Nanobody swaps against a MobA/VirD2-like nuclease domain

The surface covered by the binder ran along a short strand and the loop that followed it, with one face of a helix alongside. It offered aromatic rings, polar side chains and exposed backbone. It belonged to a MobA/VirD2-like nuclease domain-containing protein from Campylobacterales, and the binder was a nanobody. None of these designs was made or assayed; all structures and binding effects are predictions.

Target sequence: MIIKSMSRKDRSFSNLYDYLTRDSENYSFTKNTYSHSKDKENLINEFIQNSEYLDQARGKNYMYHELLSLEENNLSLERQKEILLDLANKYLNARAKNHLSFGVIHEDKNNIHLHLMISANEVEGQKRIRLSKKEFSLIQKHLENFKNEKFKELSKTKIYQKQKDLSKDKQNEQELKHKRNKKSTKDQIKEDLENSFKKATSRSYLKNHLKNLGYEIYERGQTIGVMYNNKKYRLKTLGIDLEYKHLLNKFLKIEQRRERRGKTRES

Starting nanobody: QLQLVESGGGLVQAGGSMRLSCAASGFTKIEEVGWHRQAPGKQRELVAKIAYVFPTLDDSVKGRFTISRDNTKNTVYLQMNSLKVEDTAVYYCAATVPGRGTVAAYWGQGTQVTVSS

Residues were numbered sequentially along each chain, not by an antibody scheme. At the start, the nanobody's CDR2 loop lay across the strand and helix, while parts of CDR1 and CDR3 met target H36. Each mutant was built on and compared with the working design, meaning the best one so far.

The first mutant combined E to N at position 32, in CDR1, with Y to A at position 52, in CDR2. The pair is expected to reduce affinity. Binder E32 had hydrogen-bonded to target T30 and rested against H36, while binder Y52 had lain against target Y27 and L85. The mutant could not be placed reliably, so its contacts were unknown. Removing a large ring and shortening a polar side chain could each have done harm, and neither swap was kept.

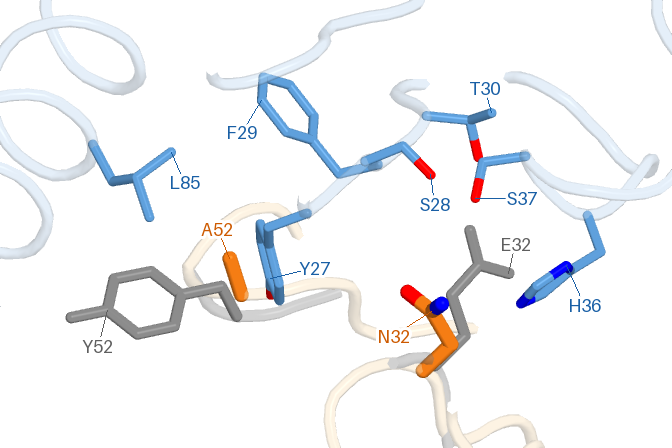
E to N at position 32 and Y to A at position 52 near target Y27, T30, H36 and L85, with old side chains gray, new ones orange and target residues blue. Only one of the repeated predictions is pictured each time, with dashes for its possible hydrogen bonds; a bond that most other predictions lack is treated as absent in the text.

A swap of V to A at position 103, in CDR3, is expected to leave affinity about the same. Both side chains touched target H36, which suggested that valine's extra methyl groups added little in this setting. The starting nanobody remained the working design.

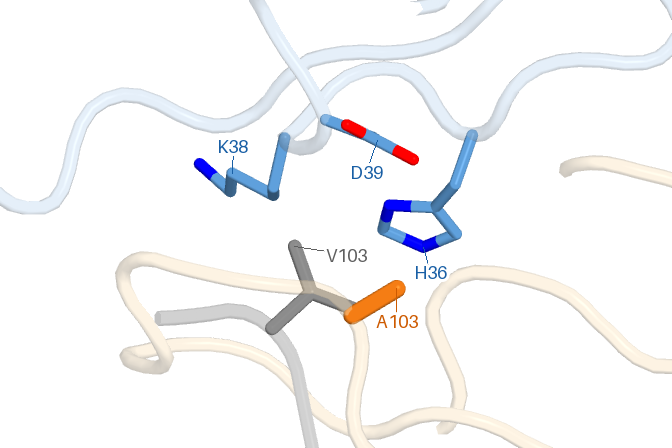
V to A at position 103, beside target H36, K38 and D39.

The next mutant carried F to I at position 54, in CDR2, and G to Y at position 99, in CDR3. Together they are expected to enhance affinity, and both were kept. Binder F54 had reached target F29 and K31 on the strand as well as L85, A88, N89 and L92; isoleucine retained only F29, K31 and N89. Binder G99 had grazed target S24, and the tyrosine found no lasting partner.

Elsewhere, the backbone of binder P55 gained a hydrogen bond to target K31, while binder E32 lost its bond to target T30 and binder V53 came away from target N89. A smaller residue at position 54 may have let the backbone settle against the strand, but neither swap was tried alone, so neither could take the credit.

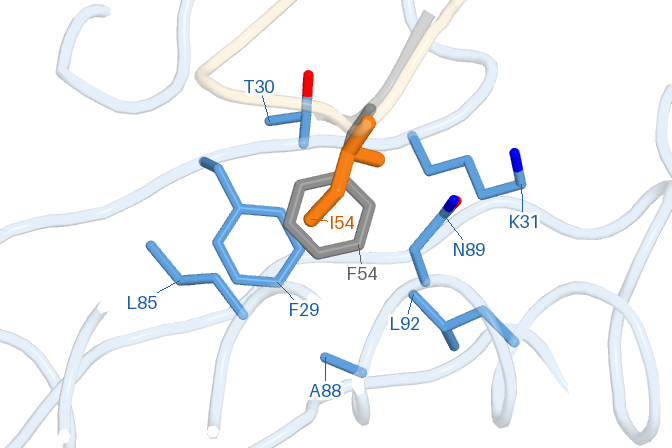
F to I at position 54, among target F29, K31, L85, A88, N89 and L92.

Changing T to V at position 96, in CDR3, is expected to reduce affinity. Threonine had formed a hydrogen bond with target H36, whereas valine only brushed it. The two are nearly the same shape, so the missing hydroxyl was the likely cause. Threonine stayed.

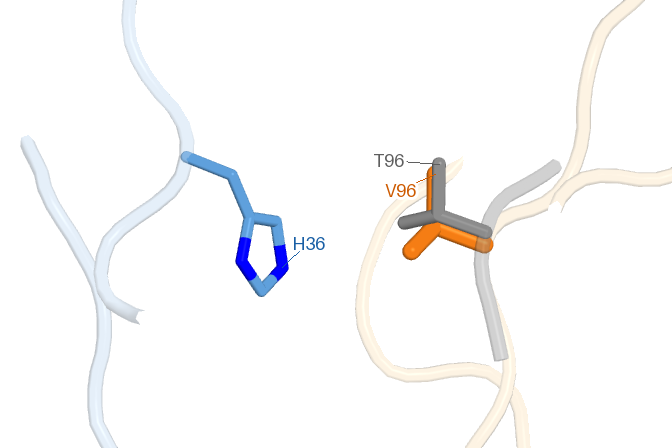
T to V at position 96, next to target H36.

In CDR2, P to T at position 55 is expected to enhance affinity, and it entered the working design. Both residues made the same backbone hydrogen bond to target K31, so the contacts did not explain the gain. Release from proline's rigid ring may have let the loop hold that bond with less strain.

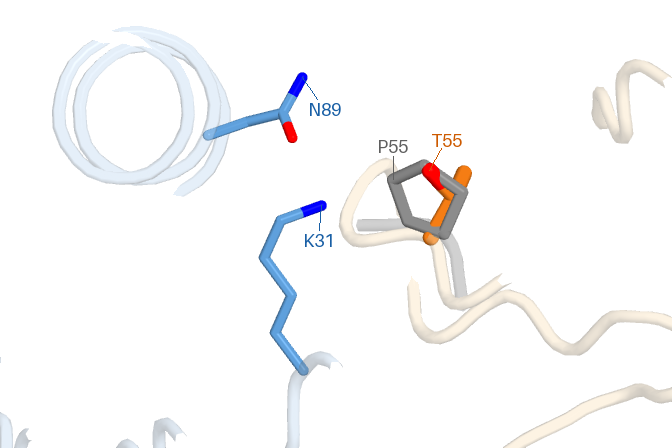
P to T at position 55, with target K31 and N89.

V to A at position 103 was then tried on the updated design. Here it is expected to enhance affinity, and it was carried forward. Valine had by now been touching target H36 and K38. Alanine kept only K38, and binder E31 gained a salt bridge to that lysine. The smaller side chain may have given K38 room to reposition. A swap that had been neutral earlier thus appeared to depend on the rest of the binder.

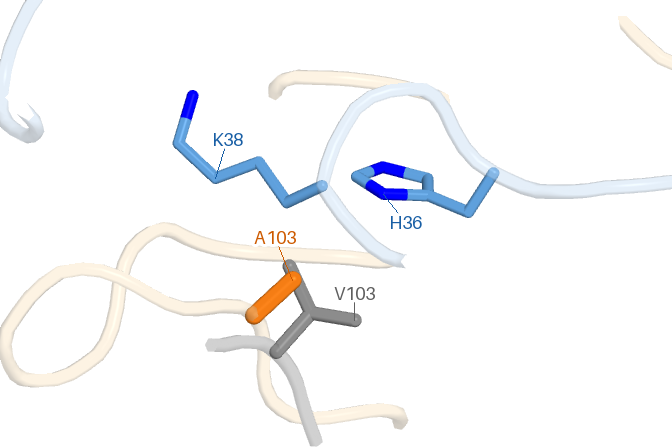
V to A at position 103, beside target H36 and K38.

With I to M at position 54, the next mutant is expected to have reduced affinity. Methionine kept the contacts with target F29, K31 and N89 and extended to A88, and binder T56 picked up contact with target T33, including a hydrogen bond to its backbone. However, binder T55 lost its backbone bond to target K31, and binder K49 lost a bond to target T33. The longer side chain plausibly nudged CDR2 out of its favored alignment. Isoleucine was retained.

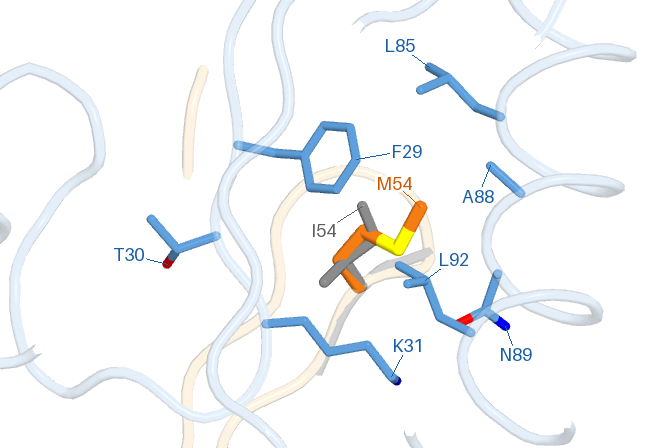
I to M at position 54, among target F29, K31, A88 and N89.

K to N at position 49, in CDR2, is expected to reduce affinity greatly. The lysine had hydrogen-bonded to target T30 and T33 and to the backbone of T33 and S35, linking strand and loop. No dependable binding arrangement emerged for the mutant. Asparagine can also donate hydrogen bonds, but it is short and uncharged and probably could not reach the same partners. The swap was dropped.

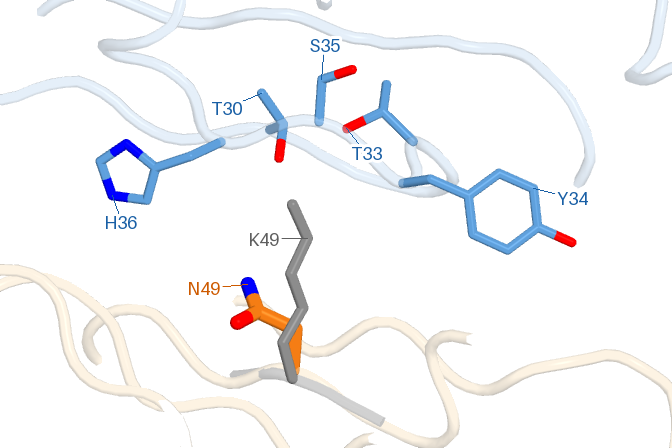
K to N at position 49, facing target T30, T33 and S35.

Another CDR2 swap, T to S at position 56, is expected to reduce affinity and was not kept. Serine preserved the hydrogen bond to the backbone of target N32 but lost threonine's snug fit against that residue. The methyl group seemed to matter, either by filling space or by steadying the hydroxyl.

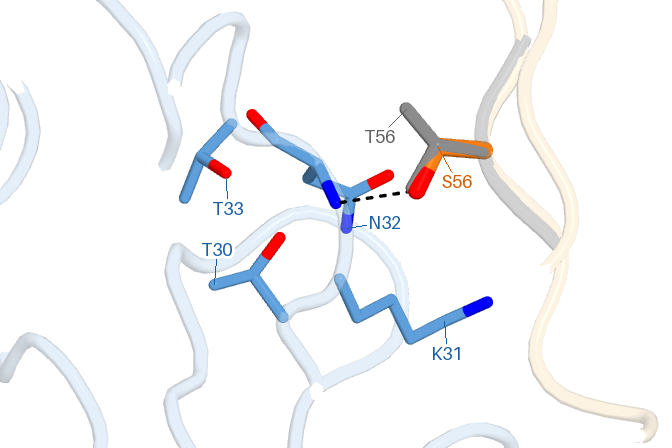
T to S at position 56, along target K31, N32 and T33.

Y to V at position 52, in CDR2, came together with G to Y at position 101, in CDR3. A large reduction in affinity is expected. Binder Y52 had leaned on target E82 and L85 in the helix, while valine met Y27 and L85. Binder G101 had skimmed target S24, E25 and K38, and its replacement settled against S24. The whole nanobody also shifted. Lost bulk at one site or added bulk at the other could have moved it, and both swaps were discarded.

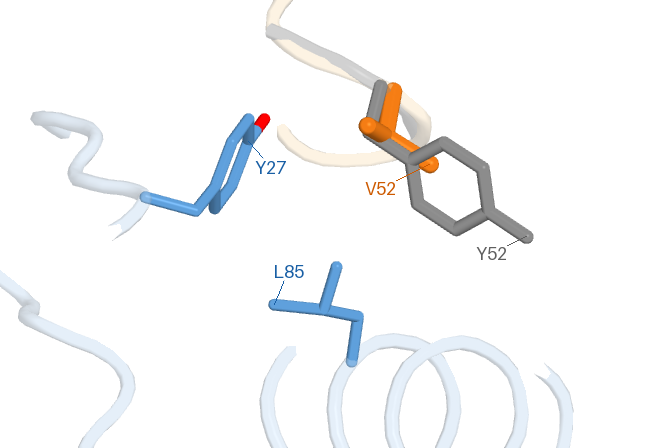
Y to V at position 52, near target Y27 and L85.

Swapping E to I at position 31, in CDR1, is expected to enhance affinity, and this mutant became the working design. Glutamate had touched target Y27 and K38, with a backbone hydrogen bond to the former and a salt bridge to the latter. Isoleucine simply lay against K38, and binder K49 lost a hydrogen bond to target T33. These losses did not account for a gain. One possibility was that the salt bridge scarcely repaid the cost of stripping water from its charges, while isoleucine suited the lysine's hydrocarbon stem.

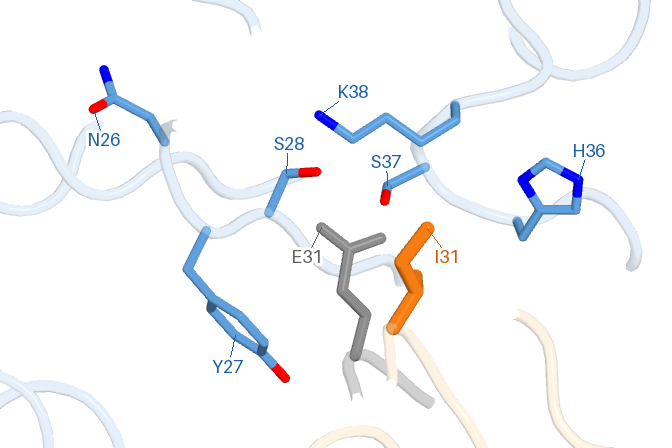
E to I at position 31, with target Y27 and K38.

Two CDR2 swaps followed, A to I at position 51 and V to W at position 53. They are expected to reduce affinity sharply, and neither was adopted. Binder A51 had made only glancing contact with target Y27 and F29, and binder V53 had sat against target N89. The mutant's position on the target was uncertain. Both swaps added bulk, so crowding was a reasonable guess, though it could not be pinned on either.

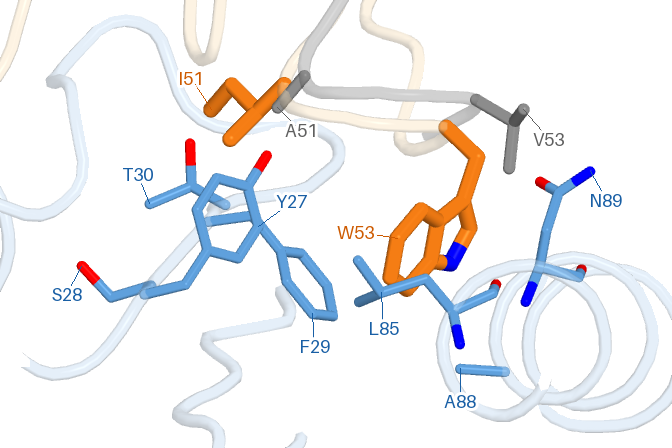
A to I at position 51 and V to W at position 53, near target Y27, F29, L85 and N89.

For T to Y at position 56, affinity is expected to be much reduced. Threonine had fitted against target N32 and bonded to its backbone, whereas the tyrosine mutant gave no trustworthy complex. Taken with the serine result, this suggested a site sized for threonine, where a ring would carry the hydroxyl too far out. The working design was unchanged.

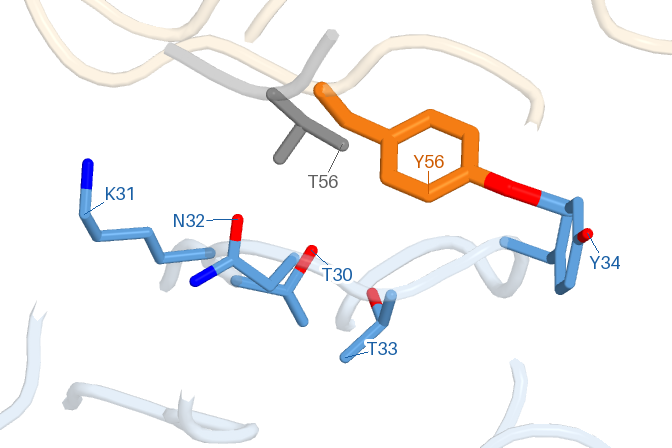
T to Y at position 56, along target K31, N32, T33 and Y34.

E to Y at position 32, in CDR1, is expected to reduce affinity by a wide margin, so glutamate stayed. It had rested against target H36, and the mutant's placement was too uncertain to show new contacts. The ring may have been too bulky, or the negative charge may have been useful beside the histidine.

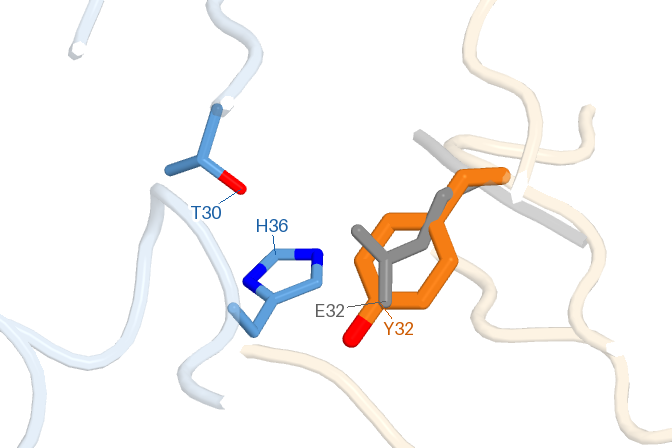
E to Y at position 32, near target T30 and H36.

The best design overall carried E to I at position 31, F to I at position 54, P to T at position 55, G to Y at position 99 and V to A at position 103. Together these swaps are expected to enhance affinity greatly over the start, and the interface was predicted with confidence.

Final nanobody: QLQLVESGGGLVQAGGSMRLSCAASGFTKIIEVGWHRQAPGKQRELVAKIAYVITTLDDSVKGRFTISRDNTKNTVYLQMNSLKVEDTAVYYCAATVPYRGTAAAYWGQGTQVTVSS

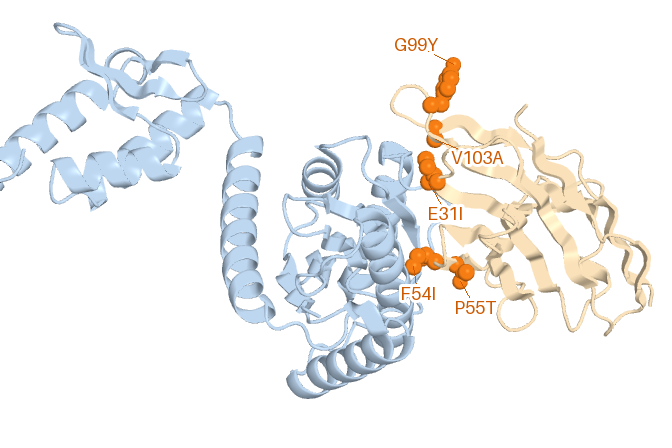
The whole final complex, with the target pale blue, the binder pale orange and the side chains that differ from the start as orange spheres.

The predictions favored an interface carried mainly by CDR2. That meant a long, positively charged lysine at position 49 for target T30 and the backbone of T33 and S35, threonine over proline at position 55 beside target K31, and threonine at position 56 for target N32. Position 54 did best with a compact, branched hydrophobic residue between strand and helix. Binder A51, Y52 and V53 were best left alone, although they were changed only in paired swaps. Binder L46 and D58 met target Y34 and were never varied.

Around target H36 the predictions preferred glutamate at position 32 and a small hydroxyl-bearing residue at position 96. Beside target K38 they preferred nonpolar residues, isoleucine at position 31 and alanine at position 103. They disfavored shortening K49, trimming T56, lengthening I54, placing tyrosine at position 32 or 56, and enlarging positions 51 and 53 together. On this surface, predicted affinity seemed to follow the fit of each side chain more closely than the extent of its contacts.